Student: What is the target, and where does the binder sit?

Tutor: It is an ABM domain-containing protein from a Chloroflexota bacterium, possibly just one domain. An antibody Fv is modelled against its strands and neighbouring loops. The structures are computed, and each outcome comes from comparing predicted interfaces rather than from measurement.

Student: The target sequence is: MTQPTAPVLLLTAWHLPRVRSMPRAFWLARRLDRDGRAAPGCVRMHRWISRRSVLLTSWWESRDAALAWRASSTFRELDERLRAIDGVEARVELRGGEDAES

The starting Fv is: VH: QVQLVQSGAEVKKPGASVKVSCRASGYTSSVSPISWVRQAPGQGLEWMGWILRNFNFADYSQKLQGRVTMTTDTSTNTVYMELRTLQSDDTAVYYCARIIFVKDGGVYIISLDVWGQGTTVTVSS VL: DVVMTQSPLSLPVTLGQPASISCRSSQSLLSSGGVNYLNWFQQGPGQSPRRLIYKGSTRASGVPDRFSGSGSGTDFTLKISRVEAEDVGVYYCMQDYYNSFTFGGGTKVEIK

The two are predicted to dock like this:
């Protein structure tokens, strides 16, 4: 029927210095989610929101697809706006791509 | 092949906490989430939340937010679900299940493809 | 939150006869690409749930063709064309379109 996908995970996290900055960060992360779901090779997006952190995980068909999204004008524009929030700490990680049965 | 093996049955009093373990064997991918689902006697399935194992990131159902914590121990390939401030209506069988993404017709959907055997938690005074 | 409502809650059937289970979602599960994010699960007595149907109508691997799913948007139906003894158990719909997952309340299928 279907094959298990061994996706590549792109983690993007923004830790905010103030709770009052969370609505703006949340709004920007929602745009990343929406636009990222439309990007070539996107498997899924999921937002993880805590007290002062916004995390966006995305699964991609390949490392190349994840890197293309990370390099896209859409990602860079929204990431720049998130990083412009005073005192924000941002983190981007790329992992995975192996079958679950290895 | 992948198996999820859960810890044994628990009996608790109201107000206590329970911590259920779910150990993956034959499985090494850090990017596949683990979901927790519970089922009270004579009731339907209720999704509790999910966790990304290698990142220790968890997202919980709105109903359980504040009472549930999911964590991971990567050295033993084990995920834990802790439910605090137990009440009698928390009596249920608790399952862990692996989430994978399957492609059909150009779209991806979620599949809970491997389930643990279940852990019965009984809360009684 | 998305609310998933199943009917009936209990469905006694005679062996060899058809069965039909309804699922309604409080919000549309149909994507702009025409995909319905609706799953059906079966849970036999003392067993873990297993997936029967995804995308509203696509049978999972190994599922007999007597099981079929139909519907779109907010209203979905699971049908068993001829109920067999092994089909007893509880059936659940589940949505996976939004940022959370929601099961229906379940429908217990049993032999009269």
């Amino acid at each position: 029927m279907t094959q298990p996908t061994a996706p590549v995970l792109l983690l993007t996290a923004w830790h905010l210095p103030r709770v009052r900055s969370m609505p703006r960060a949340f709004w920007l992360a929602r745009r990343l989610d929406r636009d990222g779901r439309a990007a070539p090779g996107c498997v899924r997006m999921h937002r993880w929101i805590s007290r002062r952190s916004v995390l966006l995980t995305s699964w991609w068909e390949s490392r190349d697809a994840a890197l293309a999204w990370r390099a896209s004008s859409t990602f860079r524009e929204l990431d720049e706006r998130l990083r412009a929030i005073d005192g924000v700490e941002a983190r981007v990680e790329l992992r995975g791509g192996e079958d679950a049965e290895s | 092949q992948v198996q999820l093996v859960q810890s044994g049955a628990e009996v608790k009093k109201p107000g206590a906490s329970v911590k259920v373990s779910c150990r993956a064997s034959g499985y090494t991918s850090s990017v596949s989430p683990i979901s927790w689902v519970r089922q009270a006697p004579g009731q339907g399935l209720e999704w509790m939340g999910w966790i990304l194992r290698n990142f220790n990131f968890a997202d919980y159902s709105q109903k359980l937010q504040g009472r549930v914590t999911m964590t991971t121990d990567t050295s033993t390939n084990t995920v834990y679900m802790e439910l605090r401030t137990l009440q009698s209506d928390d009596t249920a069988v608790y399952y862990c299940a692996r989430i994978i993404f399957v492609k059909d017709g150009g779209v991806y959907i979620i599949s809970l493809d491997v389930w643990g055997q279940g852990t019965t938690v009984t809360v009684s005074s | 939150d998305v609310v998933m409502t199943q009917s009936p809650l209990s469905l006694p059937v005679t062996l060899g006869q058809p069965a039909s289970i309804s699922c309604r979602s409080s919000q549309s599960l149909l994507s702009s690409g025409g995909v319905n994010y609706l799953n059906w699960f079966q849970q036999g007595p003392g067993q873990s749930p297993r997936r029967l149907i995804y995308k509203g109508s696509t049978r999972a691997s190994g599922v007999p063709d007597r099981f079929s799913g139909s519907g779109s948007g907010t209203d979905f139906t699971l049908k068993i064309s001829r109920v067999e003894a092994e089909d007893v158990g509880v059936y659940y719909c589940m949505q996976d379109y939004y940022n959370s997952f929601t099961f229906g309340g379940g429908t217990k299928v049993e032999i009269k």

Numbering runs sequentially along each chain. Binder residues carry HC or LC for heavy or light chain, and the rest are the target's. What does the first step, HC Y108->G / LC N99->S, do?

Tutor: Predicted affinity is essentially unchanged, so the start remains our baseline, the best design so far. HC Y108 in CDR-H3 lies against T5, V43 and E61, and LC N99 in CDR-L3 hydrogen-bonds to H46. The smaller replacements only graze V43 and H46, and the pose shifts. Those lost contacts don't explain the even result.

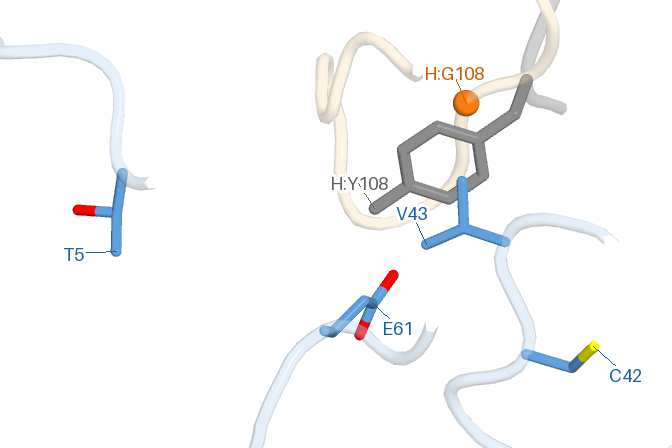
HC Y108->G near target T5, V43 and E61, with the old side chain gray, the new orange and target residues blue. In every panel, a dashed line is a polar contact in that particular model; some don't hold up in repeat predictions, and the text doesn't count them.

Student: What about HC P33->N, in CDR-H1?

Tutor: That is a large predicted loss, with no reliable pose to inspect. Proline rests on W59 in the baseline. Asparagine is more polar and flexible, so it may give up both that packing and the loop's shape.

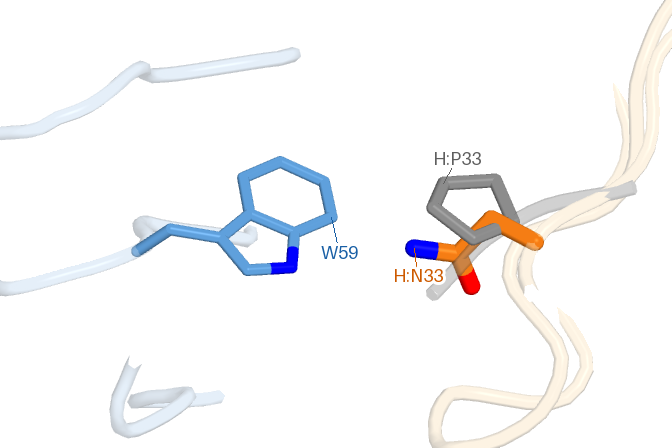
HC P33->N overlaid on the baseline pose, beside target W59.

Student: And HC L52->Y / HC F55->V, in CDR-H2?

Tutor: The pair comes out far behind in the prediction, and its placement is uncertain. HC L52 normally meets W48 and T57, while HC F55 covers L11 and R95. Tyrosine may crowd the first spot, or valine may underfill the second.

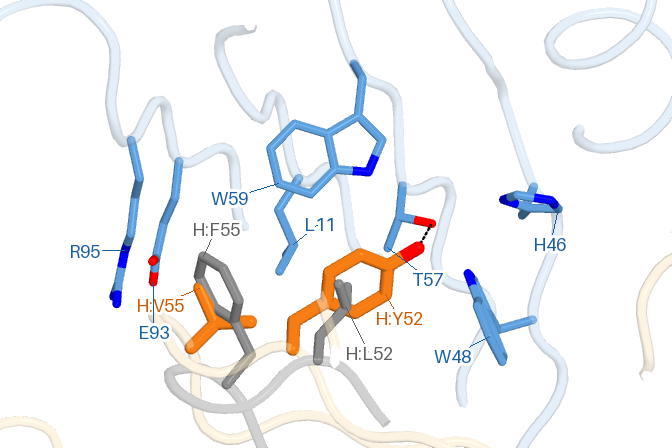
HC L52->Y / HC F55->V with target L11, W48, T57 and R95.

Student: How does HC F57->L fare, in the same loop?

Tutor: It gives a predicted gain and joins the baseline. Both side chains pack against W48 and L55, so the partners alone don't explain it. Perhaps the smaller, branched leucine fits this hydrophobic patch more comfortably than a flat ring.

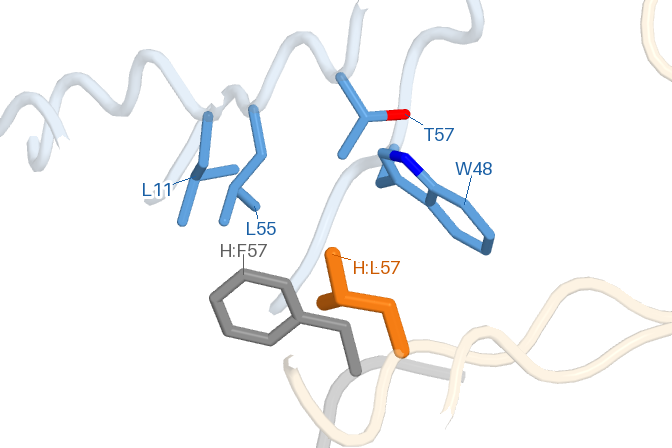
HC F57->L beside target W48 and L55.

Student: Then HC L52->S / HC L57->H?

Tutor: Predicted affinity is much lower, and no dependable pose emerges. In this baseline HC L52 touches L9, W48, T57 and W59, and HC L57 touches W48 and L55. Two more polar replacements probably strip nonpolar cover from W48, though their shares can't be separated.

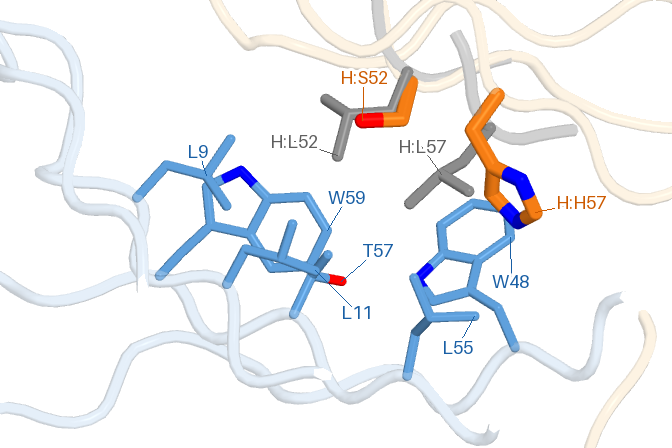
HC L52->S / HC L57->H overlaid on the baseline pose, around target W48, L55 and W59.

Student: What happens with HC L57->E / HC F101->Q?

Tutor: A large predicted loss follows, without a trustworthy pose. Glutamate would bring charge to the W48 and L55 patch. Glutamine removes the CDR-H3 ring that lies against V43, R44 and W59. Either could be costly.

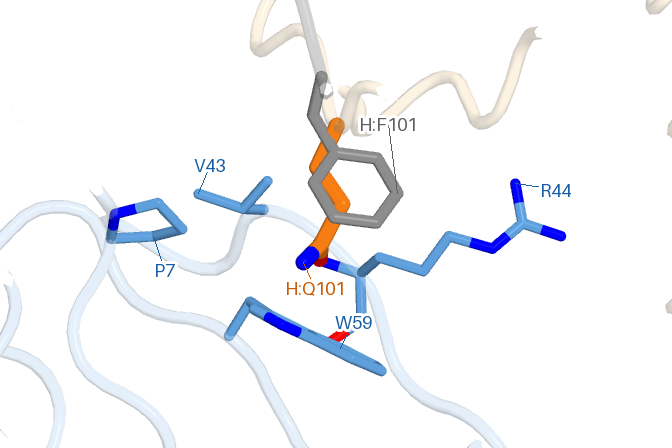
HC F101->Q overlaid on the baseline pose, near target V43, R44 and W59.

Student: And HC G26->R, in CDR-H1?

Tutor: It comes out level in the prediction, so the baseline stays. Glycine makes a backbone hydrogen bond with S102 at the target's C-terminus, whereas arginine finds no lasting partner. That bond seems dispensable.

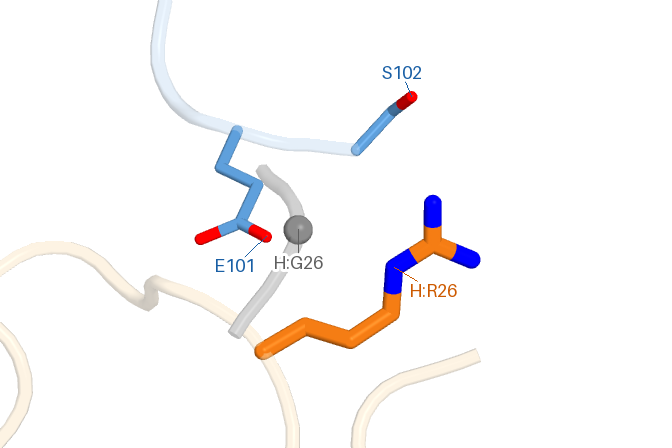
HC G26->R near target E101 and S102.

Student: What of HC V31->D / LC Y97->R?

Tutor: Predicted affinity falls sharply, and the pose is unresolved. HC V31 in CDR-H1 sits against P7 and L9, with a backbone hydrogen bond to W59. LC Y97 in CDR-L3 just brushes R37 and R44. Aspartate may be unwelcome among nonpolar neighbours, and arginine may be repelled by like charges.

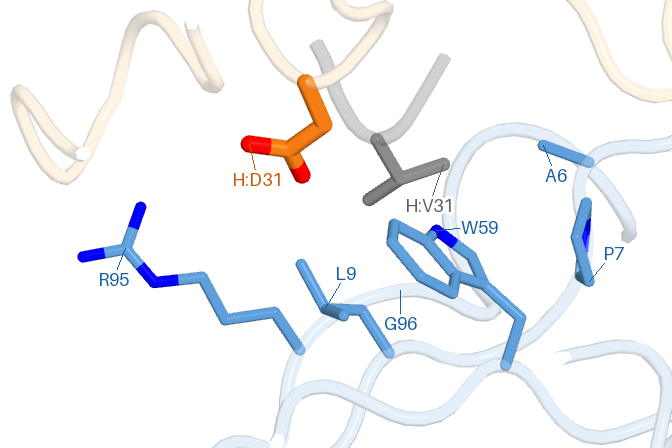
HC V31->D near target P7, L9 and W59.

Student: How about HC L57->F / LC T58->N?

Tutor: This comes out behind in the prediction. The restored phenylalanine keeps W48 and L55 and adds S50, while HC Y27 gains a hydrogen bond to the backbone of target E98. LC position 58, in CDR-L2, stays clear of the target either way. The added contacts don't explain a loss, but it agrees with the earlier preference for leucine.

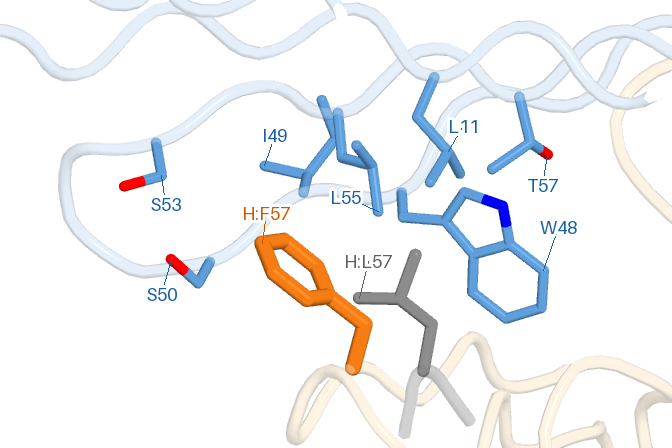
HC L57->F beside target W48, S50 and L55.

Student: And HC Y27->D, in CDR-H1?

Tutor: There is no appreciable predicted change, and it isn't kept. Tyrosine leans on target D99, aspartate has no consistent contact, and the pose moves. Again the target's C-terminal tail appears to contribute little.

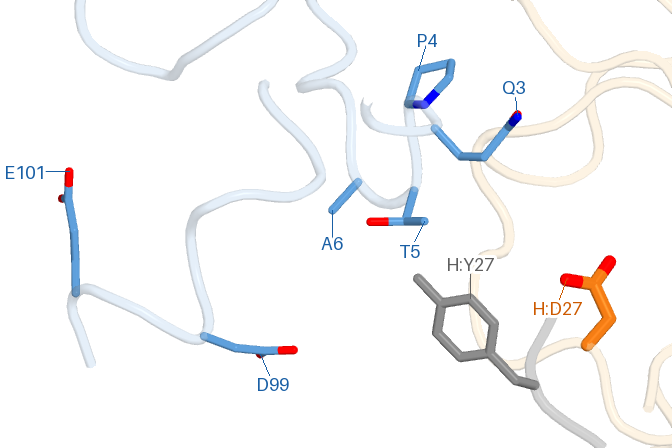
HC Y27->D near target T5, D99 and E101.

Student: What does HC S29->Y / HC N54->D do?

Tutor: Predicted affinity holds about steady, leaving the baseline as it is. In CDR-H1, serine skims target E98, whereas tyrosine packs against A6. In CDR-H2, asparagine's contact with L9 gives way to aspartate grazing R95. The effects may cancel, or both may be small.

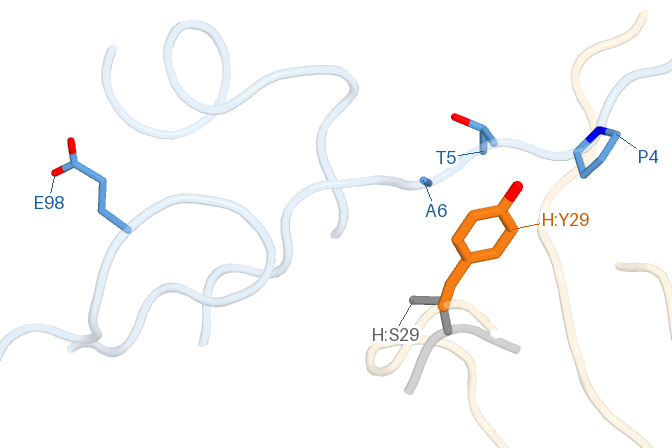
HC S29->Y near target A6 and E98.

Student: What about HC I99->E / LC Y98->E?

Tutor: The pair comes out ahead in the prediction, and both mutations enter the baseline. HC I99 in CDR-H3 has no regular partner, but its glutamate replacement forms a salt bridge with R44. In CDR-L3, LC Y98's backbone hydrogen bond to R44 is replaced by a salt bridge from LC E98 to R34.

The pose also shifts. HC Y27 now meets T5, HC V31 meets R95 and HC W50 meets R44, while HC F101 leaves V43 and R44, and HC Y108 leaves V43. Matching acids to arginines plausibly helps, but neither mutation can take the credit alone.

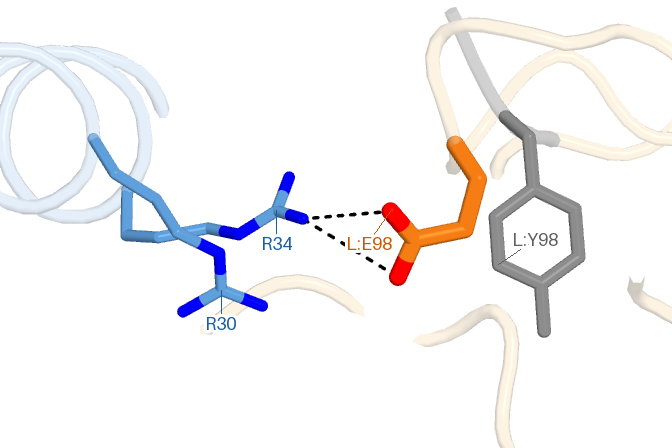
LC Y98->E near target R30 and R34.

Student: And HC K103->R, in CDR-H3?

Tutor: Predicted affinity is far lower. Lysine forms a salt bridge with target E98, while arginine only brushes T2 and T5. LC Y97 and LC E98 also lose their hold on R34. The charge is the same, so the bulkier tip may be disturbing how the whole Fv sits.

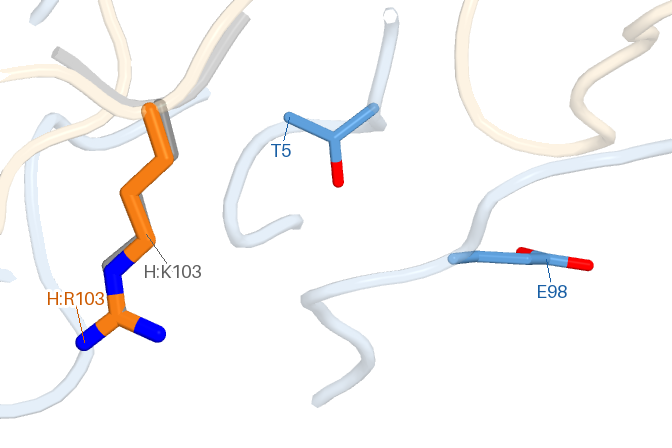
HC K103->R near target T5 and E98.

Student: How does HC L52->I do?

Tutor: It is a predicted loss. Leucine now contacts just W48, while isoleucine also reaches T57 and W59, and HC N54 gains a hydrogen bond to R95. However, LC Y97's packing and LC E98's salt bridge at R34 both disappear. Branching nearer the backbone may nudge the Fv, trading useful distant contacts for local ones.

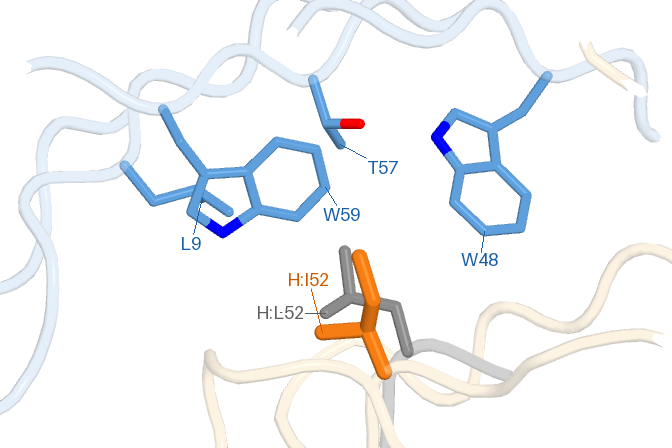
HC L52->I beside target W48, T57 and W59.

Student: And LC Y97->I?

Tutor: That comes out far behind in the prediction. Isoleucine keeps the backbone hydrogen bond to R37 but loses tyrosine's packing against R34, where an aromatic ring suits arginine's flat, charged group. The pose shifts, bringing HC V107 onto V43 and HC I109 onto V43 and R44. Meanwhile HC Y27 leaves T5, HC P33 leaves W59 and HC I100 leaves P4. The ring may help hold the overall orientation.

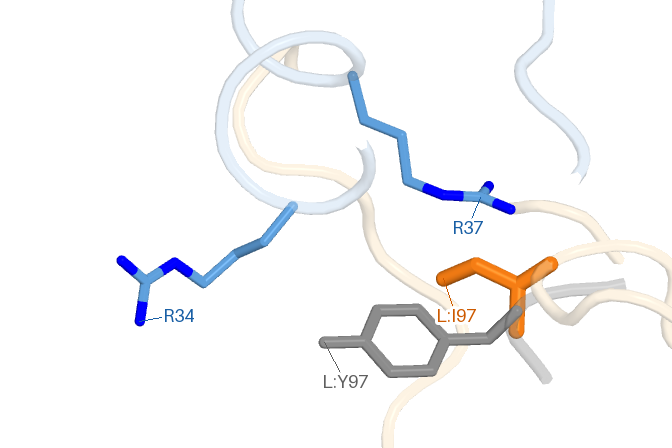
LC Y97->I beside target R34 and R37.

Student: Which design is best overall?

Tutor: The one carrying HC F57->L / HC I99->E / LC Y98->E. Its predicted affinity is much higher than the start's, although the modelled interface is only moderately confident.

Its sequence is: VH: QVQLVQSGAEVKKPGASVKVSCRASGYTSSVSPISWVRQAPGQGLEWMGWILRNFNLADYSQKLQGRVTMTTDTSTNTVYMELRTLQSDDTAVYYCAREIFVKDGGVYIISLDVWGQGTTVTVSS VL: DVVMTQSPLSLPVTLGQPASISCRSSQSLLSSGGVNYLNWFQQGPGQSPRRLIYKGSTRASGVPDRFSGSGSGTDFTLKISRVEAEDVGVYYCMQDYENSFTFGGGTKVEIK

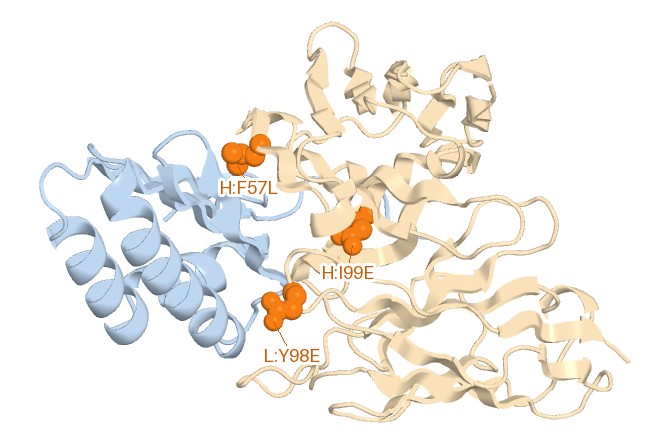
The final complex, with the target pale blue, the binder pale orange and side chains differing from the start as orange spheres.

Student: So what does this target want from a binder?

Tutor: The predictions favor nonpolar cover over the strands: leucines at HC 52 and 57 against W48, proline at HC 33 against W59, and HC V31 and HC F55 around L9 and R95. HC W50 and HC D59 add hydrogen bonds to H46, though neither is varied here.

Beside that patch they favor complementary charges, with HC E99 and LC D96 at R44, LC E98 at R34, and lysine at HC 103 facing target E98. They also favor LC Y97's ring against R34.

They disfavor polar or charged replacements on the hydrophobic patch, and even conservative swaps that cost the R34 contacts. Contacts from HC 26 and 27 to the target's C-terminal tail appear expendable.